# Antibody variants against a plasmid stabilization system family protein

A tryptophan projects from a helix of the target, a plasmid stabilization system family protein, and aromatic side chains from both chains of an antibody Fv gather around it. Nearby lie lysines, acidic residues and a hydrophobic patch formed by helices and a strand. All structures here are computer models, and all effects on binding are predicted from them rather than measured.

Target sequence: MSKNNFCLTVQAEQDIKDIWLYIAKGNPKAAEKIANLFEQAFLKLAANPDIGSKREDLTDKPVRFWLVYSYYIIYNPKTKPLQILRVISSYRDIKNNYL

Starting antibody: VH: EVTLKESGPALVKPTQTLTLTCTFSGFSLRSYTNIAGWIRQPPGKALEWLANINFIDVKRYNPSLKNRLTISKDTSKNQVVLTMTNMDPVDTATYYCARARFGFFDVWGQGTMVTVSS VL: DIQMTQSPSSLSASVGDRVTITCLASEDIGIYLAWYQQKPGKAPKLLIYAASVLQSGVPSRFSGSGSGTDYTLTISSLQPEDFATYYCQQHKSLPYTFGGGTKVEIK

In silico complex, binder last:
Amino acid sequence: MSKNNFCLTVQAEQDIKDIWLYIAKGNPKAAEKIANLFEQAFLKLAANPDIGSKREDLTDKPVRFWLVYSYYIIYNPKTKPLQILRVISSYRDIKNNYL
Amino acid sequence: EVTLKESGPALVKPTQTLTLTCTFSGFSLRSYTNIAGWIRQPPGKALEWLANINFIDVKRYNPSLKNRLTISKDTSKNQVVLTMTNMDPVDTATYYCARARFGFFDVWGQGTMVTVSS
Amino acid sequence: DIQMTQSPSSLSASVGDRVTITCLASEDIGIYLAWYQQKPGKAPKLLIYAASVLQSGVPSRFSGSGSGTDYTLTISSLQPEDFATYYCQQHKSLPYTFGGGTKVEIK
Repeated sequence: MSKNNFCLTVQAEQDIKDIWLYIAKGNPKAAEKIANLFEQAFLKLAANPDIGSKREDLTDKPVRFWLVYSYYIIYNPKTKPLQILRVISSYRDIKNNYL
Repeated sequence: EVTLKESGPALVKPTQTLTLTCTFSGFSLRSYTNIAGWIRQPPGKALEWLANINFIDVKRYNPSLKNRLTISKDTSKNQVVLTMTNMDPVDTATYYCARARFGFFDVWGQGTMVTVSS
Repeated sequence: DIQMTQSPSSLSASVGDRVTITCLASEDIGIYLAWYQQKPGKAPKLLIYAASVLQSGVPSRFSGSGSGTDYTLTISSLQPEDFATYYCQQHKSLPYTFGGGTKVEIK
């Protein structure tokens, strides 16, 4: 049975590509590891949409945040399949970033 | 081991529709890290990207051919299908299916030569 | 579309030679460049992605460098199995585009 528990927006796909290739320049094994950790997180969030933080200090949009290493996964908890909106560095000032 | 293999007709007449099937093994299109794509190569010429399909059926097409191409997948059969309408002799090429990881194609099928002539 | 221009279109070299192939992009593609090797009658084989990252199983005599618009594939000591055509490909944005190829022939 083919089921898709989550989907990625175009921007989330680009975010992940940029992160992966940046890491791969220094350490290809680490890049593979982070890609797998993101997938595990996406599946976990799809099964448990409400476990991420609302972060109302950052946005009033109906989104949640989940931390994987130094990256926030930003997603819409109310969609099926779960919609992954962005994957961005936790070191960025997210209030000034596009959601 | 990851493999892909193209199948379809070797000869197509002008104006006909080409249908190619890629049968793959050793990876899953259910993972977001695996994208299936089609690339063609006219004899003695450069490679041209045609289409991609991802794990949730998001389809991307080369804009120069967008109105002629349809890509689909059947994950239960490990297959990806490309349809190209209104074939012309300039479309004579070897057609490859390949797996893309983050925009580059890390595993290729052996290719299938398609000749378009009367 | 991002155009990829390869040079030279062909070259002749001997076993043991250092070979350098150039790829130019029509706009900034950062690190998003791949190199492929293709032998007659065979599918392309990935050598390098992200401009400089060697694909698993590819011999270390192959190396890639560059960023922005200018990229180089280097074979430090040419081997008999390296006589082939080499293609670059930008993997920054759709449509993905390839260079015209560089044929490396035995002298």

Numbering runs sequentially along each chain and follows no antibody scheme. Antibody residues are marked VH or VL, and unmarked residues belong to the target. Each round is compared with the parent sequence, the best design up to that point.

1. VL p.Ala50Arg with VL p.Lys92Trp is predicted to be very harmful. In the parent, VL Ala50 in CDR-L2 grazes target Leu21 and Lys25, and the backbone of VL Lys92 in CDR-L3 hydrogen-bonds to Lys17. The variant cannot be placed reliably on the target. Crowding by the larger side chains, or repulsion between the arginine and Lys25, is therefore only a possible cause.

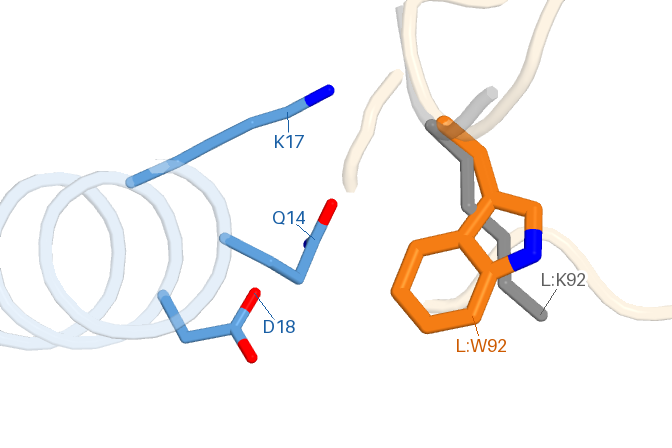
VL p.Lys92Trp is overlaid on the earlier pose near target Gln14, Lys17 and Asp18, with the old side chain gray, the new one orange and target residues blue. Each close-up shows one of several predicted models, with close polar atoms joined by dashes; the text goes by what most predictions agree on, which may be fewer bonds.

2. VH p.Tyr32Ser with VH p.Ile56Leu comes out far behind in the prediction. VH Tyr32 in CDR-H1 nestles among target Phe6, Leu8, Ile16, Glu39 and Phe42 and hydrogen-bonds to the Ala35 backbone, while VH Ile56 in CDR-H2 rests against Cys7. No dependable model of the complex emerges. Serine probably leaves the ring's pocket unfilled, although the leucine may also contribute.

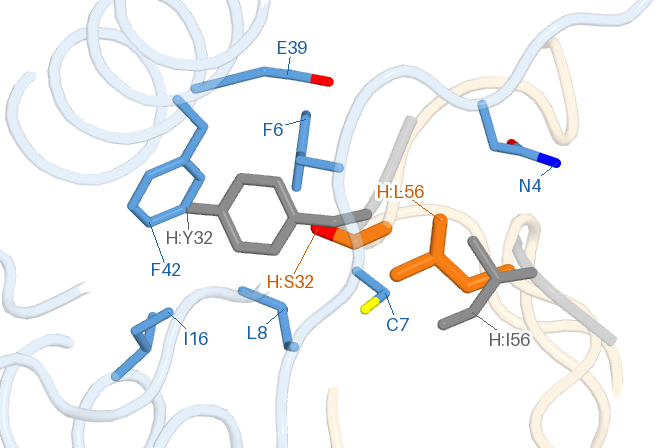
VH p.Tyr32Ser and VH p.Ile56Leu are overlaid on the earlier pose near target Phe6, Cys7, Leu8 and Phe42.

3. VH p.Arg101Lys with VL p.Ser93Asp is disfavored by the calculation. VH Arg101 in CDR-H3 forms a salt bridge with target Glu32, which the shorter lysine only brushes. In CDR-L3, the aspartate gives up the serine's faint contact with Lys17. Keeping a positive charge may be insufficient without arginine's reach.

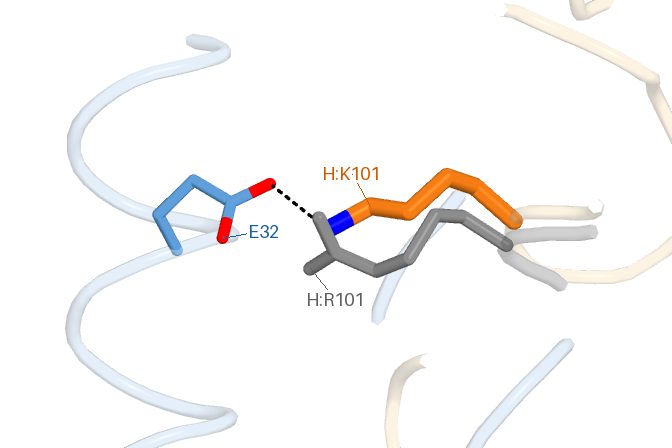
VH p.Arg101Lys is shown with target Glu32.

4. For VL p.Tyr32Leu with VL p.Val53Leu, the predicted effect is negative. VL Tyr32 in CDR-L1 lies against target Lys17 and Leu21 and hydrogen-bonds to Asp18, whereas leucine retains only Lys17. VL Leu53 in CDR-L2 adds Ala24 to the valine's contact with Lys25. Elsewhere, VL His91 leaves Leu21, and hydrogen bonds from VL Ser52 to Lys25 and from the VL Lys92 backbone to Lys17 disappear, suggesting a looser fit along the helix.

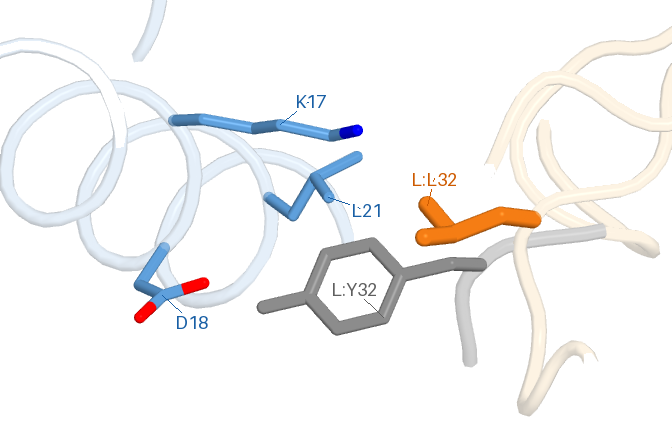
VL p.Tyr32Leu is shown with target Lys17, Asp18 and Leu21.

5. VH p.Tyr32Phe with VH p.Asn54Leu is inferior by the score. Phenylalanine preserves most of the ring's packing, but it loses target Phe6 and has no hydroxyl to offer the Ala35 backbone. In CDR-H2, leucine drops the asparagine's light contact with Glu13. Either lost polar group could matter.

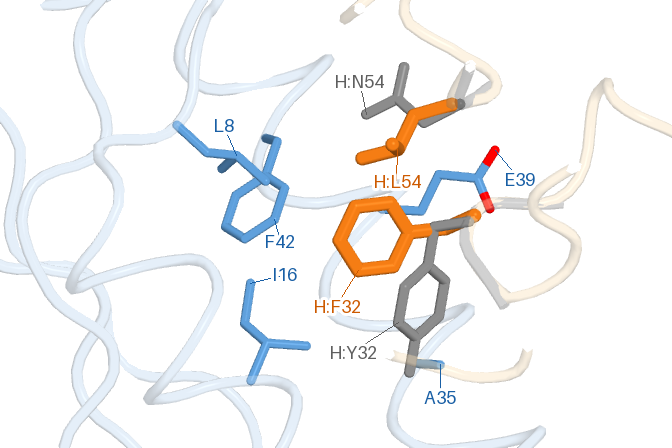
VH p.Tyr32Phe and VH p.Asn54Leu are shown with target Leu8, Ile16, Ala35, Glu39 and Phe42, with the old antibody overlaid on the new pose.

6. VH p.Phe102Tyr with VL p.Ala51Val is predicted to be helpful. The CDR-H3 ring stays against target Lys17 and Trp20 but leaves Ile16. The CDR-L2 valine just reaches Lys25, where alanine had no lasting contact, and the VL Lys92 backbone loses its bond to Lys17. These contacts do not explain the gain. Both swaps enter the parent sequence.

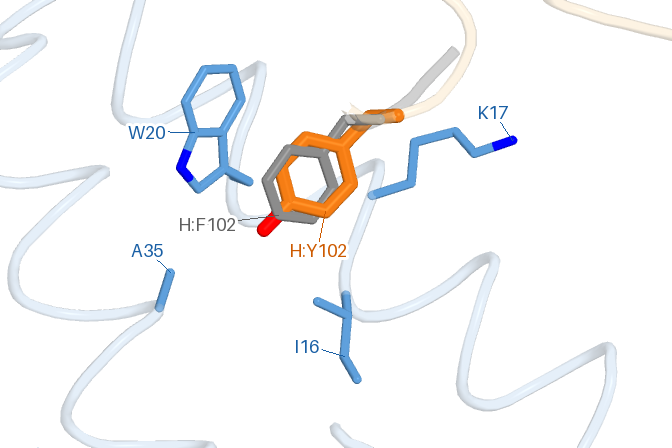
VH p.Phe102Tyr is shown with target Ile16, Lys17, Trp20 and Ala35.

7. VH p.Phe55His with VH p.Tyr102Phe is predicted to be harmless, with no clear gain. VH Phe55 in CDR-H2 covers target Phe6 and Leu8 on the strand, and histidine keeps only Phe6. The restored VH Phe102 regains Ile16. The effects may be small or may cancel, and the parent sequence is retained.

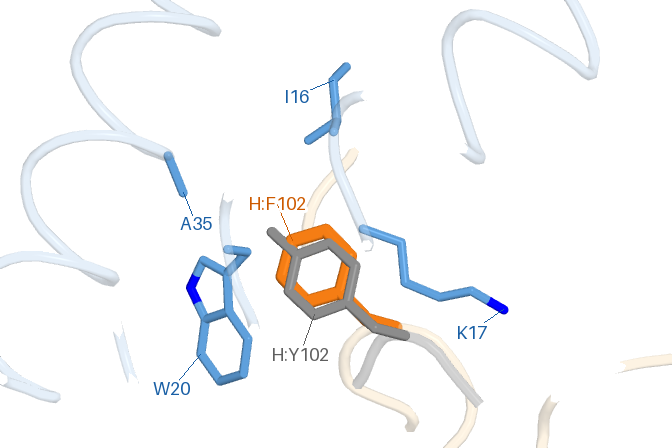
VH p.Tyr102Phe is shown with target Ile16, Lys17, Trp20 and Ala35.

8. VH p.Tyr32Ser with VH p.Arg60Ser is strongly disfavored by the calculation. The swaps remove the ring from the hydrophobic pocket and the CDR-H2 arginine that, in this parent, pairs with target Glu13. Again the model finds no trustworthy placement. The swap shared with round 2 casts suspicion on losing VH Tyr32, though neither round isolates it.

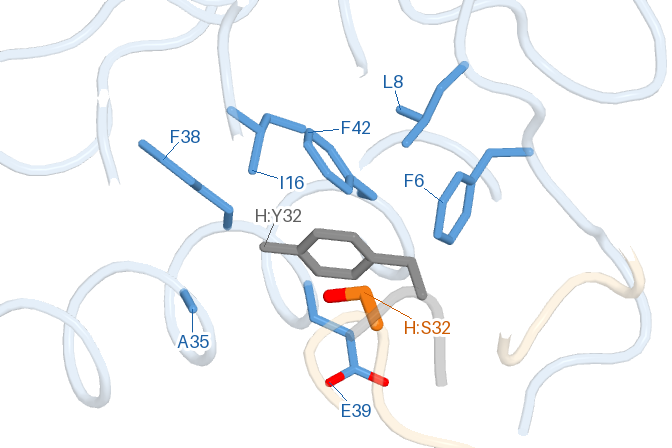
VH p.Tyr32Ser is shown with target Phe6, Leu8, Ile16, Ala35, Glu39 and Phe42.

9. VH p.Ile56Ser with VH p.Tyr102Phe comes out ahead in the prediction. VH Ile56 sits against target Asn4 and Cys7, which serine only skims. Either ring at VH position 102 meets Lys17 and Trp20. A small polar residue may suit the strand's edge, but no new contact accounts for the gain. Both swaps are carried forward, returning VH position 102 to its starting residue.

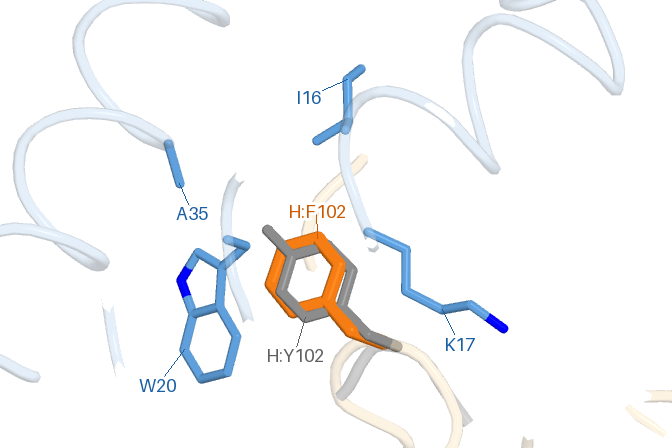
VH p.Tyr102Phe is shown beside target Ile16, Lys17, Trp20 and Ala35.

10. For VH p.Ser56Asn with VL p.Tyr32Asp, the predicted effect is about neutral. The asparagine settles against target Cys7. The aspartate trades the tyrosine's packing and hydrogen bond for a salt bridge to Lys17, but it also brings negative charge close to Asp18. VH Arg60 loses its bridge to Glu13. Gains and costs plausibly balance, and neither swap is kept.

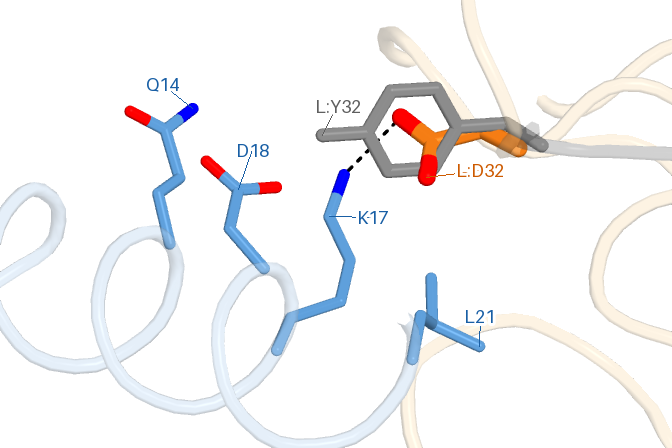
VL p.Tyr32Asp is shown with target Gln14, Lys17, Asp18 and Leu21.

11. VH p.Phe55Tyr with VH p.Phe102Tyr comes out level in the prediction. VH Tyr55 keeps target Phe6 and Leu8, adds Asn4 and hydrogen-bonds to the Leu8 backbone. VH Tyr102 meets Lys17 and Trp20 as phenylalanine does, while the bridge from VH Arg60 to Glu13 is lost. The new hydrogen bond may merely repay the cost of taking a hydroxyl out of water. The parent sequence stands.

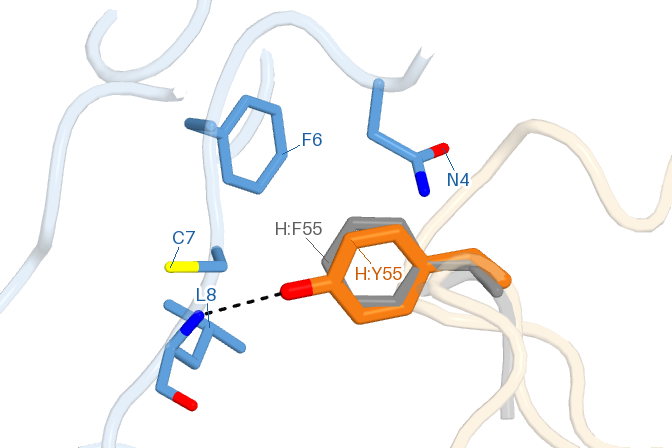
VH p.Phe55Tyr is shown with target Asn4, Phe6, Cys7 and Leu8.

12. VH p.Phe55His with VL p.Ile29Val is neither favored nor disfavored by the calculation. Here histidine holds both target Phe6 and Leu8 and bonds to the Phe6 backbone, while VH Ser56 gains packing against Cys7. Neither residue at VL position 29 in CDR-L1 makes a stable target contact. The strand appears to accept several kinds of ring, and the parent sequence is unchanged.

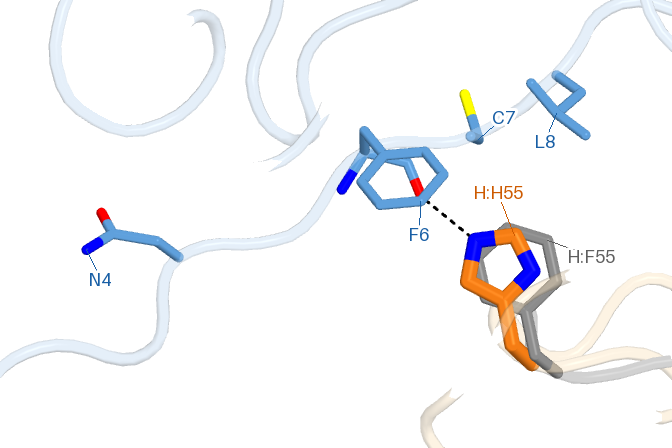
VH p.Phe55His is shown with target Asn4, Phe6, Cys7 and Leu8.

13. VH p.Phe55Leu with VH p.Arg101Ile is far inferior by the score. Leucine leaves target Phe6 and Leu8 and only grazes Asn4. Isoleucine leans on Trp20 but cannot replace the salt bridge to Glu32, and VH Asn54 loses a hydrogen bond to Glu13. Giving up two separate anchors at once may explain the size of the drop.

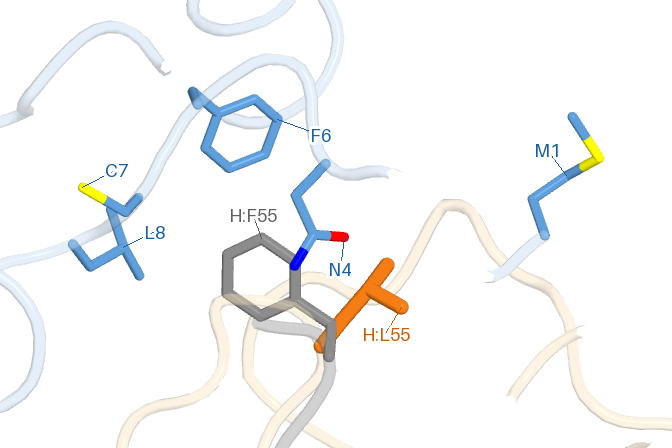
VH p.Phe55Leu is shown with target Asn4, Phe6, Cys7 and Leu8.

14. VH p.Tyr32Ile with VL p.Ile31Val is predicted to be harmful. VH Ile32 touches target Phe6 and Glu39 but loses Leu8, Ile16, Phe42 and the tyrosine's hydrogen bonds. In CDR-L1, the shorter valine keeps Leu21 and lets go of Lys25. Both replacements are hydrophobic, so size and shape probably matter as well.

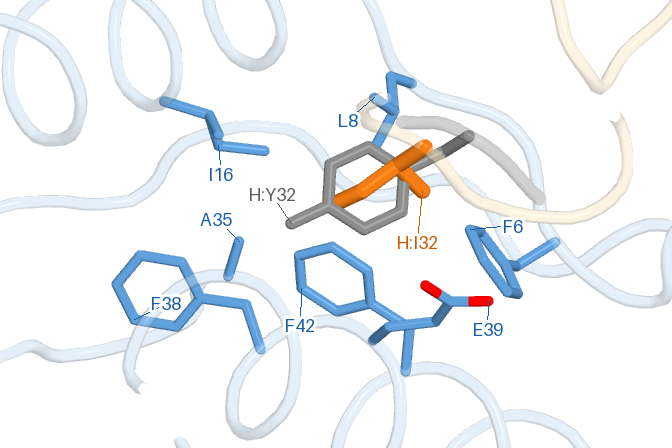
VH p.Tyr32Ile is shown with target Phe6, Leu8, Ile16, Ala35, Glu39 and Phe42.

15. VH p.Thr33Lys with VH p.Asn34Tyr is favored by the calculation. VH Thr33 in CDR-H1 scarcely reaches target Ala35. Lysine lies along it, hydrogen-bonds to Asn36 and forms a salt bridge with Glu39. VH Tyr32 also gains packing against Ala35, although VH Arg60 loses its bridge to Glu13. VH position 34 has no consistent target contact before or after, so the lysine is the likelier cause, but an indirect role for the new tyrosine remains possible. Both swaps join the parent sequence.

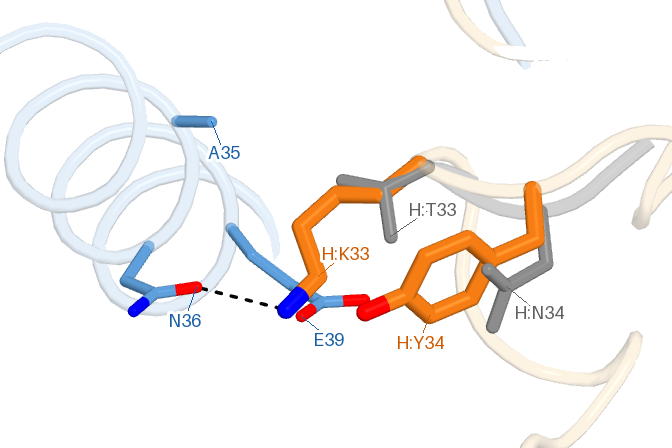
VH p.Thr33Lys and VH p.Asn34Tyr are shown with target Ala35, Asn36 and Glu39.

16. VH p.Phe55Tyr with VL p.His91Phe makes little difference in the prediction. The tyrosine again adds target Asn4 and a bond to the Leu8 backbone. In CDR-L3, phenylalanine keeps the histidine's Leu21 contact and backbone bond to Lys17, and also presses against Lys17. VL Tyr49 gains Ala24, while VH Tyr32 loses its packing against Ala35. The added contacts bring no net predicted benefit, and neither swap is adopted.

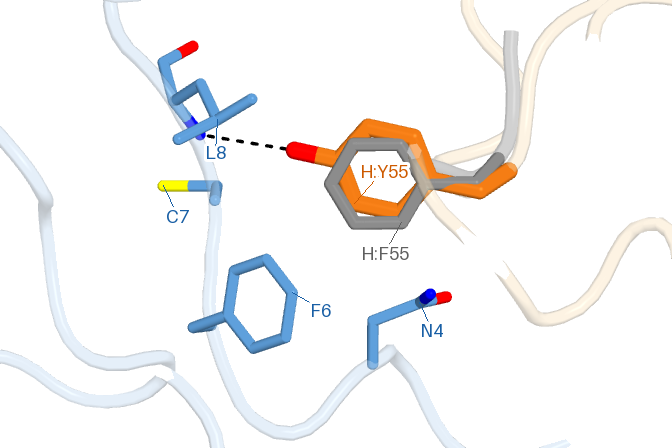
VH p.Phe55Tyr is shown beside target Asn4, Phe6, Cys7 and Leu8.

17. VH p.Tyr32Phe with VH p.Lys33Leu comes out behind in the prediction. Phenylalanine stays in the pocket and its backbone bonds to target Glu39, but it loses both packing and hydrogen bonding with Ala35. Leucine rests on Ala35 and Glu39 without the lysine's salt bridge or its bond to Asn36. This helix seems to reward polar tips on side chains that also pack well.

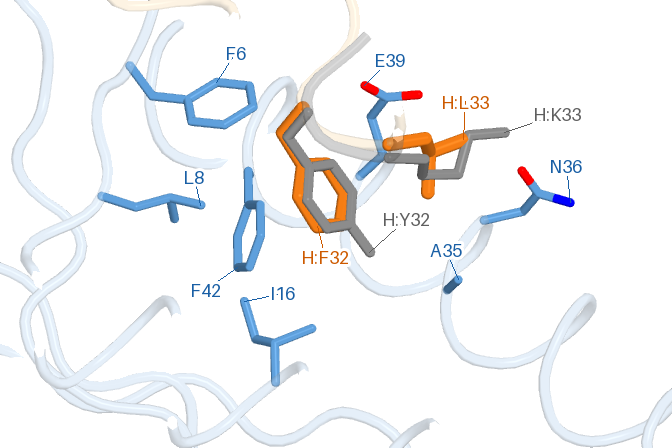
VH p.Tyr32Phe and VH p.Lys33Leu are shown with target Phe6, Leu8, Ala35, Asn36 and Glu39.

The best design overall is the variant from round 15. It comes out far ahead of the start in the prediction, and its interface is modelled with confidence. It carries VH p.Thr33Lys, VH p.Asn34Tyr, VH p.Ile56Ser and VL p.Ala51Val.

Final antibody: VH: EVTLKESGPALVKPTQTLTLTCTFSGFSLRSYKYIAGWIRQPPGKALEWLANINFSDVKRYNPSLKNRLTISKDTSKNQVVLTMTNMDPVDTATYYCARARFGFFDVWGQGTMVTVSS VL: DIQMTQSPSSLSASVGDRVTITCLASEDIGIYLAWYQQKPGKAPKLLIYAVSVLQSGVPSRFSGSGSGTDYTLTISSLQPEDFATYYCQQHKSLPYTFGGGTKVEIK

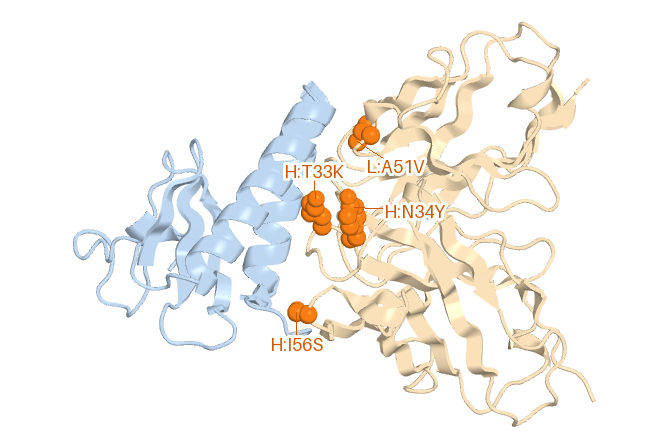
The whole final complex is shown with the target pale blue, the antibody pale orange and the side chains that differ from the start as orange spheres.

Because every round pairs two swaps, preferences at single positions are inferences. The predictions favor tyrosine at VH position 32, with its ring among target Phe6, Leu8, Ile16 and Phe42 and a hydrogen bond to the Ala35 backbone. They also favor long, positively charged side chains facing the helix glutamates: VH Lys33 for Glu39 and VH Arg101 for Glu32. Along the strand, phenylalanine, tyrosine or histidine serves at VH position 55, and a small polar residue suffices at VH position 56.

Around target Trp20, the favored design keeps the rings of VH Phe102, VH Phe104 and VL Tyr49. Tyrosine also serves at the first, and the other two are untested. VL Ile31 and VL Tyr32 cover Lys17, Leu21 and Lys25, though an aspartate that pairs with Lys17 is tolerated at VL position 32. The predictions disfavor variants that shrink VH Tyr32 or remove its hydroxyl, give up the bridges to Glu32 or Glu39, put leucine in place of the ring at VH position 55 or VL position 32, or add bulk at VL positions 50 and 92 together.